# Side-chain replacements in a minibinder against TsaE

The target is the tRNA threonylcarbamoyladenosine biosynthesis protein TsaE from Gammaproteobacteria: MSEPEAFHTTTEAETLALGKKLAARLSDGGIVYLSGDLGVGKTTLVRGLLRALGFAGRVKSPSYGLIESYEVDGLAVHHLDLYRLGHGEEIAYLGLEDLIDEGTLLLIEWPERGEGWLPTADWLIHIDDHAGEGQRRIRLEANARSD

The starting design is an 80-residue minibinder: GLSPADRREAARILEERREVLREFRRVAAEYKEERERLRRRGASRRERRRARREFFEALHEISERFKELQLQLDAVYARA

The predicted pose of the binder on its target:
Amino acid sequence: MSEPEAFHTTTEAETLALGKKLAARLSDGGIVYLSGDLGVGKTTLVRGLLRALGFAGRVKSPSYGLIESYEVDGLAVHHLDLYRLGHGEEIAYLGLEDLIDEGTLLLIEWPERGEGWLPTADWLIHIDDHAGEGQRRIRLEANARSD
Amino acid sequence: GLSPADRREAARILEERREVLREFRRVAAEYKEERERLRRRGASRRERRRARREFFEALHEISERFKELQLQLDAVYARA
């Protein structure tokens, strides 16, 4: 495993700048696991990422739904939230591997719900509350064992 | 706990939800095949974008159906 990079944000401008940095790494696609507790801001990070990639529209939380999909400059982005799925067997029904090709970015919130059934991530992002109000620590790890 | 009637209703909703997940799989597999067919034909960028847009619309409808069923399920459990 490569050593995680850590980033800290306290403002919207800083979050957008982080999104821009991540966009450069993700512009050719890939599979990203987004972990962190409820309410820590996973969907907010995704909003920043999509804006930095150039998406001008409304970014919706996939809460209660399963998936929200976007096209950004030729990149297909699928934002999934697995929180409401009952267990990994339901995820096996999805056949998520069929979504993946060159030019697809798959962003998976609550990946632990599908442990054992998800396609291998290229990137792991963990977000936690750091040092109090509104401050975030975002840890980014490239998964060296990705298939 | 849930009454026997509520347990039967939850089970019905869960089965409908499972059907929605199967539809997701079917739609994703169909798009994969369409994507490959368009690639082999050398289809235009406009054609590929149209197919992707139609796929995204299908996924949105599936997501809305999943959301509806989840809200119904939450309502059943709230009666407990």

The site on the target includes a hydrophobic patch (L66, I67, L85, L94, L96 and L99), the aromatic Y64 and Y93, and several acidic residues (E68, E71, E90, D98 and D101). The binder meets it with two helices. All structures and binding effects described here are computed, and none is measured.

Each round alters the parent sequence, meaning the best design so far. Replacements carry forward only when they improve predicted binding.

## Round 1: F24→I + R52→I

Binder F24, in helix 1, rests against target L66, I67, L94, L96 and L99. Binder R52, in helix 2, forms a salt bridge with target E71, touches A76 and hydrogen-bonds to the G74 backbone. What does isoleucine at both positions do?

Result: The variant is predicted to bind more weakly. I24 reaches only target L94, and I52 touches E71 without the polar bonds. Either loss could be responsible.

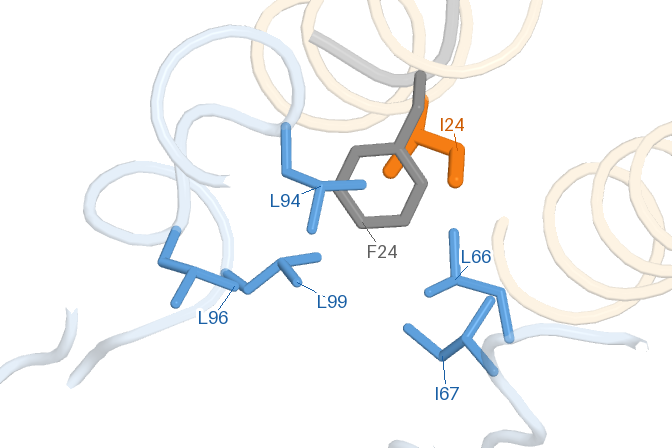
F24→I is shown with target L66, I67, L94, L96 and L99, with the old side chain gray, the new one orange and target residues blue. In every panel, a dashed line is a polar contact in that particular model; the text goes by what most predictions agree on, which may be fewer bonds.

## Round 2: K32→L

Binder K32, in helix 1, lies against target D98 and pairs with its charge. How does leucine compare?

Result: With leucine, the design is predicted to bind more weakly. L32 still touches target D98 but cannot form a salt bridge, which suggests that the positive charge matters here.

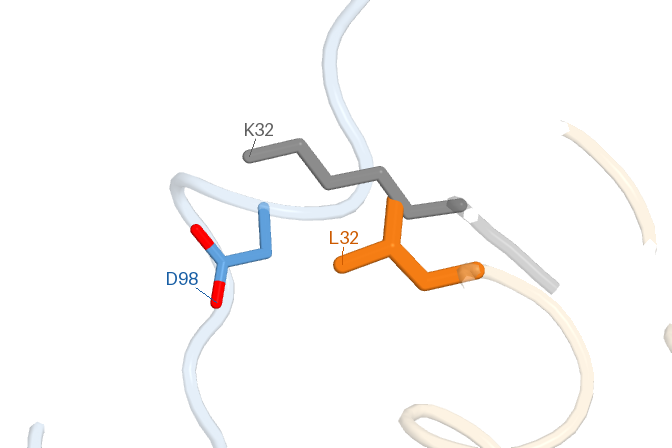
K32→L is shown beside target D98.

## Round 3: R49→K + L71→I

In helix 2, binder R49 only grazes target E71, while binder L71 leans on target Y64. What follows from these two conservative replacements?

Result: Predicted binding is about the same, so the parent sequence stays. K49 remains marginal, and I71 has no lasting contact with the target. The leucine's contact therefore seems dispensable.

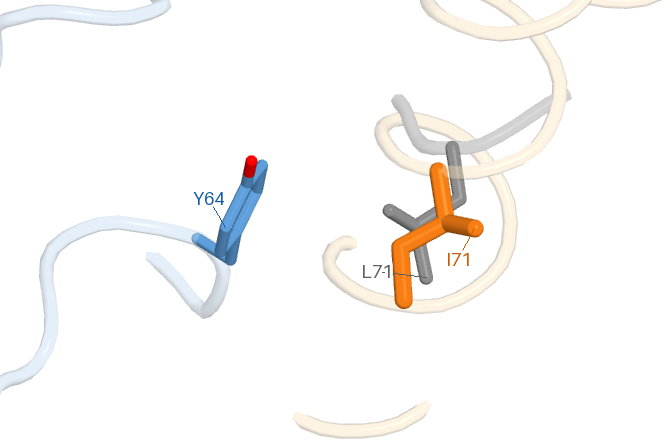
L71→I is shown beside target Y64.

## Round 4: R25→K

Binder R25, in helix 1, lies along target Y93 and L94. What happens with lysine?

Result: The design is predicted to bind about as tightly as before, and R25 stays. K25 touches the same residues, probably because both side chains offer a long hydrocarbon stem.

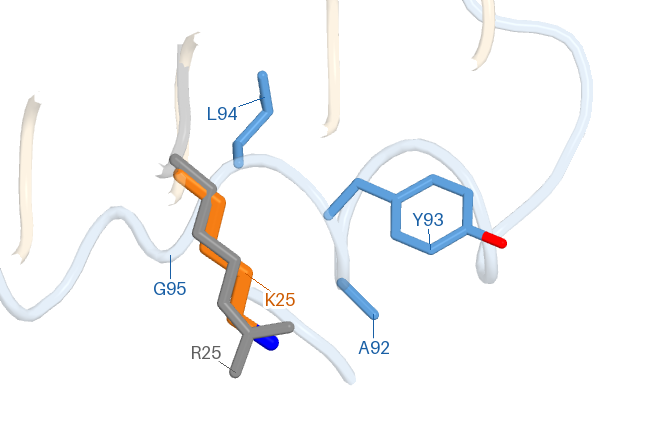
R25→K is shown with target A92, Y93, L94 and G95.

## Round 5: F24→A + F66→V

Binder F24 spans the hydrophobic patch, and binder F66, in helix 2, meets target G65, L66 and L85. What is the effect of smaller nonpolar side chains?

Result: This pair is predicted to bind much more weakly. A24 merely brushes target Y93, and V66 keeps only target G65. Removing both rings probably leaves the patch poorly covered, though their separate shares are unknown.

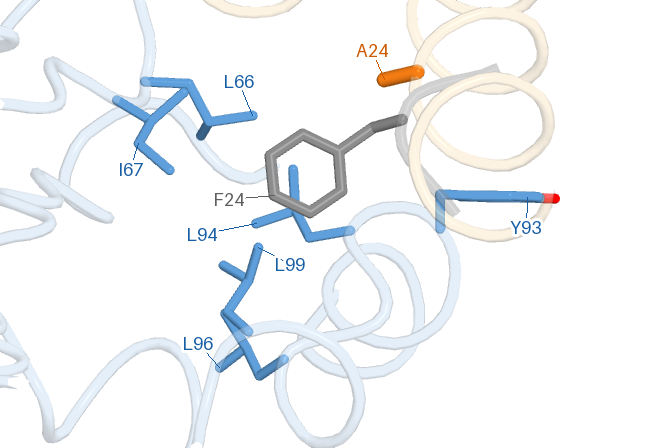
F24→A is shown with target L66, I67, Y93, L94, L96 and L99.

## Round 6: K32→R + K67→R

Binder K32 forms a salt bridge with target D98, and binder K67, in helix 2, touches target Y64. How do two arginines fare?

Result: The variant is predicted to bind more tightly and becomes the parent sequence. R32 keeps the bridge to target D98. R67 touches target Y64 and G65, makes a backbone hydrogen bond with Y64 and pairs with E68, although it also nears the positive K60. Binder Q70 and D74 gain contacts with target Y64 too. Arginine's reach may suit these acidic surroundings, but neither replacement can be credited alone.

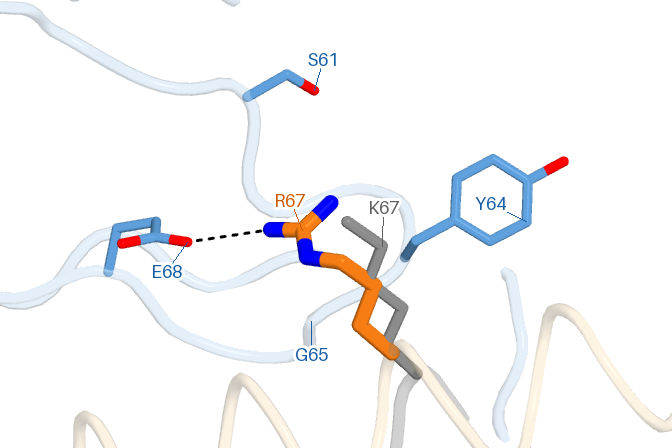
K67→R is shown with target S61, Y64, G65 and E68.

## Round 7: F24→I + L59→I

Binder F24 covers the hydrophobic patch, while binder L59, in helix 2, now only skims target I67, S69 and H78. What if both become isoleucine?

Result: The design is predicted to bind much more weakly. I59 settles against target I67, but I24 retains only target L94. The same shrinkage occurs in round 1, pointing to the missing ring, although I59 may add to the cost.

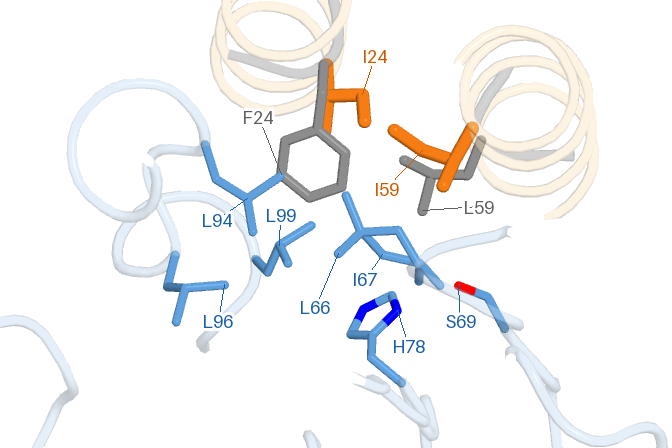
F24→I + L59→I is shown with target L66, I67, S69, H78, L94, L96 and L99.

## Round 8: R35→S + R52→Q

Binder R35, in helix 1, pairs with target D101 and hydrogen-bonds to the backbone of D98 and I100. Binder R52 engages target E71, G74 and A76. How do neutral polar residues compare?

Result: Together they yield a design predicted to bind more weakly. S35 hardly reaches target D101, and Q52 touches target E71 without a salt bridge. Binder R39 picks up a bridge to D101, apparently too little to offset the losses.

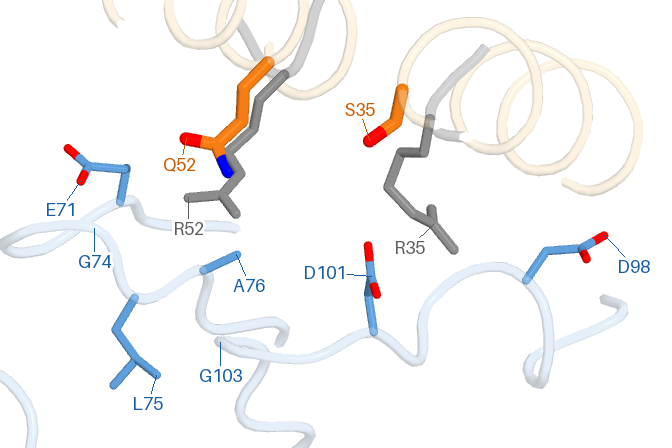
R35→S + R52→Q is shown with target E71, G74, A76, D98 and D101.

## Round 9: F55→L

Binder F55, in helix 2, sits against target L99. What does exchanging its ring for leucine do?

Result: The leucine variant is predicted to bind more tightly, and L55 joins R32 and R67 in the parent sequence. It still meets target L99, which binder A28 now touches as well, although binder R35 loses its salt bridge to target D101. The smaller side chain may let helix 1 settle closer to L99.

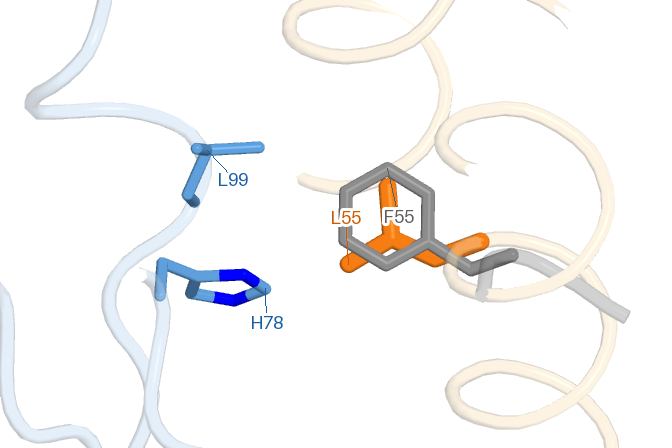
F55→L is shown with target H78 and L99.

## Round 10: L59→H + R67→V

Binder L59 lightly brushes target I67, S69, H78 and L99. Binder R67 engages target Y64, G65 and E68. What happens with histidine and valine in their places?

Result: This combination is predicted to bind much more weakly. H59 presses on target I67 and L99 and hydrogen-bonds to S69, while V67 keeps only target Y64. Binder F24 also loses target L96 and L99. A polar ring may disturb the hydrophobic patch, but this round alone cannot separate the replacements.

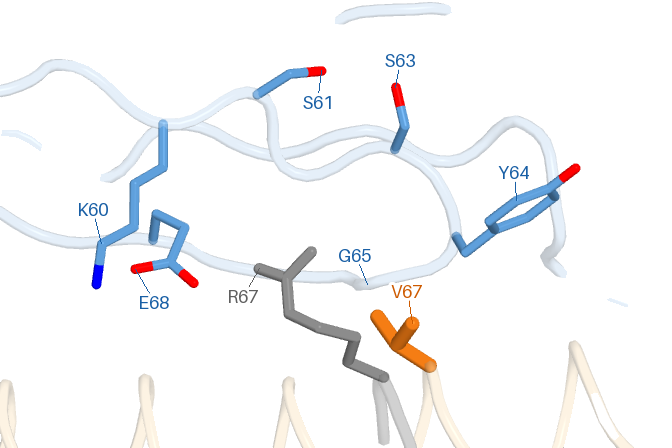
R67→V is shown with target K60, Y64, G65 and E68.

## Round 11: F56→M

Binder F56, in helix 2, lies across target strand residues S69, Y70, E71, A76 and H78. How does methionine fare there?

Result: Predicted binding is essentially unchanged, and F56 stays. M56 keeps target S69, A76 and H78, so a flexible nonpolar chain seems to cover enough of this surface.

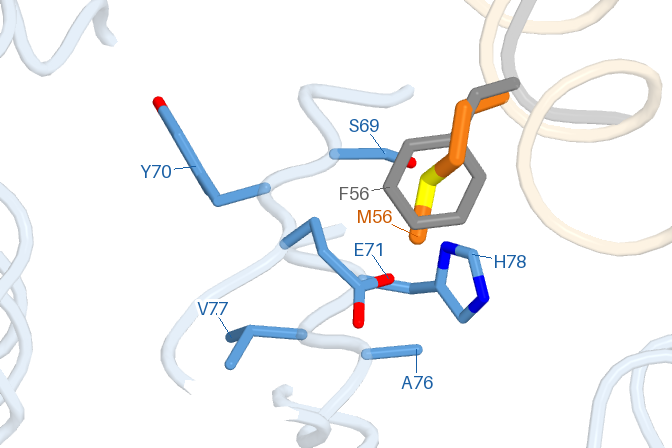
F56→M is shown with target S69, Y70, E71, A76 and H78.

## Round 12: R67→M

Binder R67 touches target Y64 and G65, pairs with E68 and sits near K60. What does a long, uncharged side chain do?

Result: The variant is predicted to bind about as tightly as the parent sequence, which is retained. M67 touches only target Y64. Losing the attraction to E68 may be balanced by relief from the repulsion of K60.

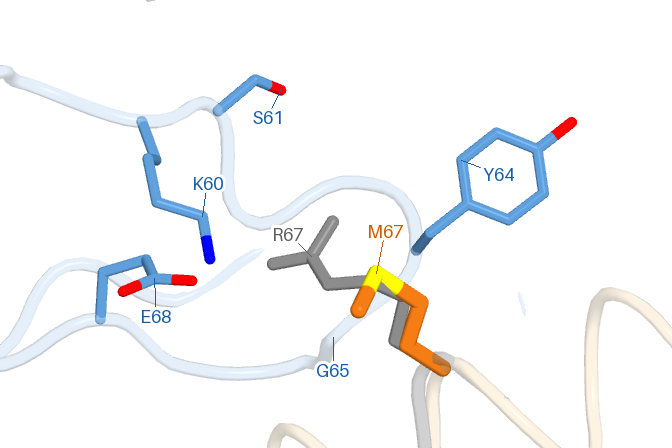
R67→M is shown with target K60, Y64, G65 and E68.

## Round 13: R17→K + R67→W

Binder R17, in helix 1, pairs with target E90 and hydrogen-bonds to the R84 backbone. Binder R67 meets target Y64, G65 and E68. What follows from lysine and tryptophan?

Result: No clear change in binding is predicted, and neither replacement is kept. K17 scarcely reaches target R84, while W67 rests on target Y64. Unless the effects cancel, neither arginine's polar bonds appear essential.

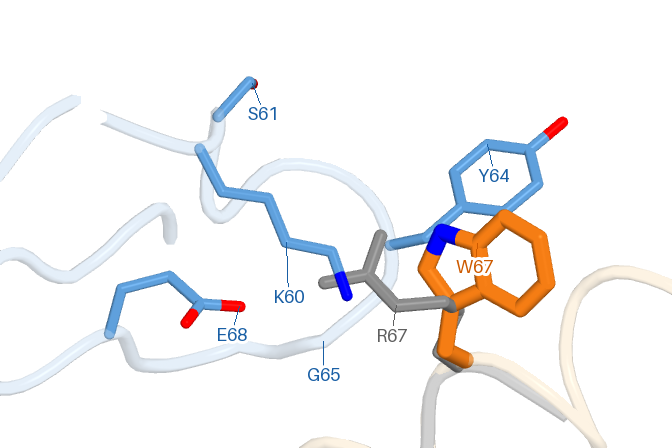
R67→W is shown with target K60, Y64, G65 and E68.

## Round 14: R67→V

Binder R67 reaches target Y64, G65 and E68. What does valine do by itself?

Result: Predicted binding holds level, and R67 stays. V67 keeps only target Y64, as in round 10. That round's large loss therefore probably comes from L59→H, alone or in combination with the valine.

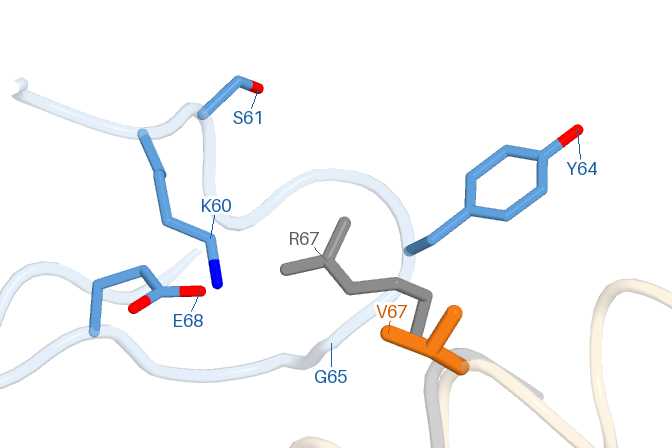
R67→V is shown with target K60, S61, Y64, G65 and E68.

## Round 15: L55→F + L71→F

Binder L55 touches target L99, and binder L71 touches target Y64. How does phenylalanine at both positions compare?

Result: The design is predicted to bind more weakly. Both rings keep those partners, but binder A28 loses target L99. Undoing round 9 plausibly explains the decline, while the effect of F71 remains unresolved.

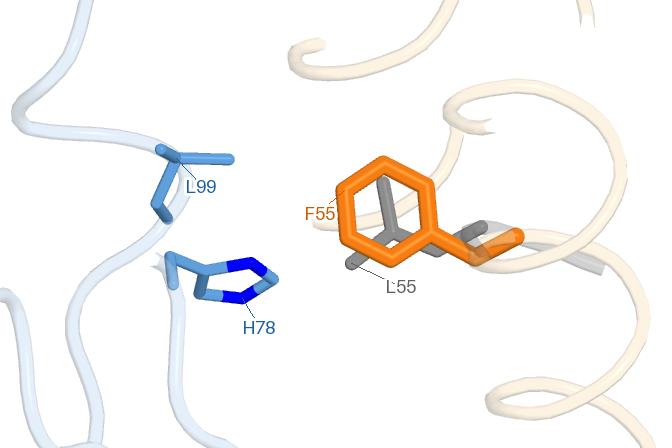
L55→F is shown with target H78 and L99.

## Round 16: R52→D

Binder R52 now pairs with target E71 and D101, hydrogen-bonds to the backbone of G74 and G103, and touches A76. What happens when its charge is reversed?

Result: With aspartate, the binder is predicted to bind more weakly. D52 makes no persistent target contact, and binder R35 loses its bonds to the target backbone, though it regains a bridge to D101. A short, negative side chain seems poorly matched to this acidic region.

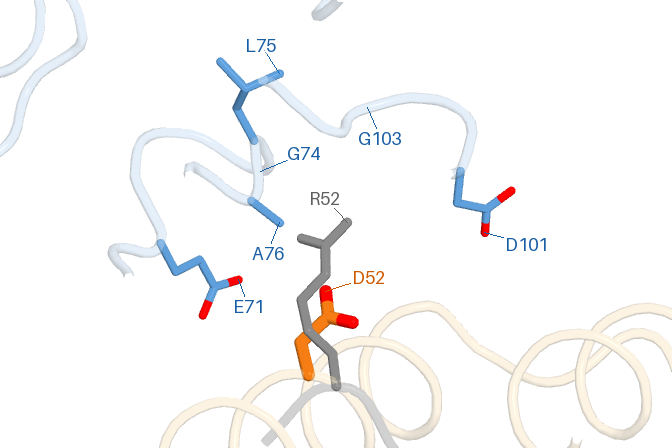
R52→D is shown with target E71, G74, A76, D101 and G103.

## Round 17: R67→Y

Binder R67 lies against target Y64 and G65 and bridges to E68. What is the effect of tyrosine?

Result: The variant is predicted to bind much as the parent sequence does and is not adopted. Y67 keeps target Y64, as does every residue tried here, which may explain the position's tolerance.

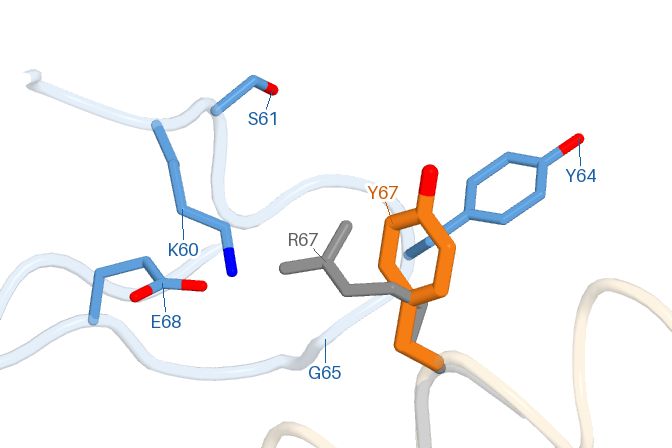
R67→Y is shown with target K60, Y64, G65 and E68.

## Round 18: E23→D + R65→Q

Neither binder E23, in helix 1, nor binder R65, in helix 2, has a lasting target contact. What does replacing them do?

Result: Predicted binding is about the same, and the parent sequence stands. D23 and Q65 also stay clear of the target, which probably explains the lack of effect.

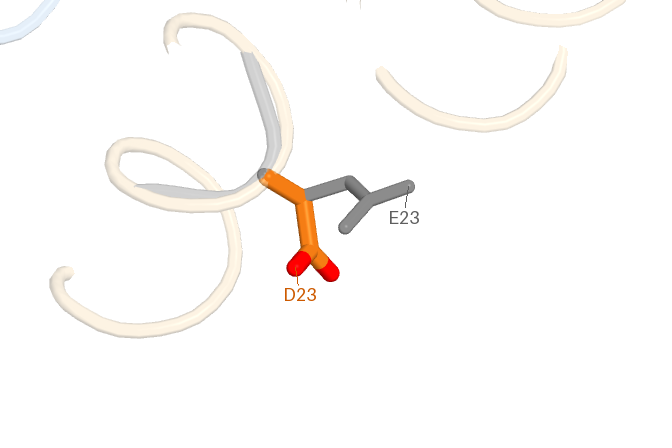
E23→D is shown with no target residue near enough to draw.

## The final design

The best design comes from round 9 and carries K32→R + F55→L + K67→R: GLSPADRREAARILEERREVLREFRRVAAEYREERERLRRRGASRRERRRARRELFEALHEISERFRELQLQLDAVYARA

It is predicted to bind much more tightly than the starting design, and its interface is modelled with confidence.

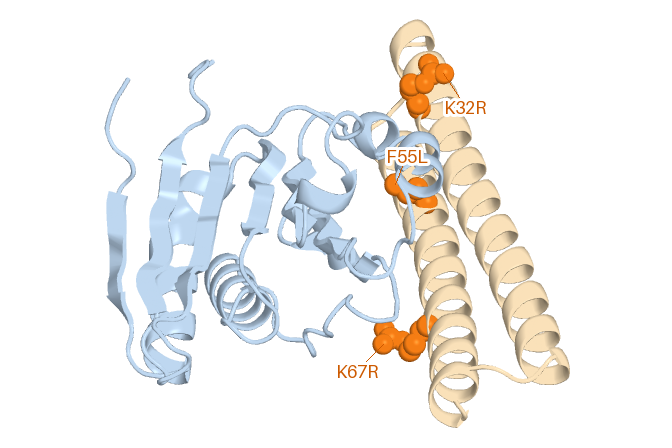
The final complex is shown with the target pale blue, the binder pale orange and the side chains from K32→R + F55→L + K67→R as orange spheres.

## What this target wants from a binder

The predictions favor a well-fitted hydrophobic center. Binder F24 appears to anchor it, since every variant lacking that ring fares worse, although each carries a second replacement. Binder F66 may help but is never tested alone. At binder position 55, leucine is preferred to phenylalanine against target L99, while position 56 accepts phenylalanine or methionine.

Around that center, the predictions favor long, positive side chains: arginine or lysine at binder position 32 for target D98, arginine at 52 for target E71 and D101, and possibly arginine at 35 for the target backbone. Binder position 67 accepts methionine, valine and aromatic residues about as well as arginine, so its salt bridge seems optional.

They disfavor shrinking binder F24, removing the positive charge at 32 or 52, and probably placing histidine at 59, where new contacts come with poorer packing of F24.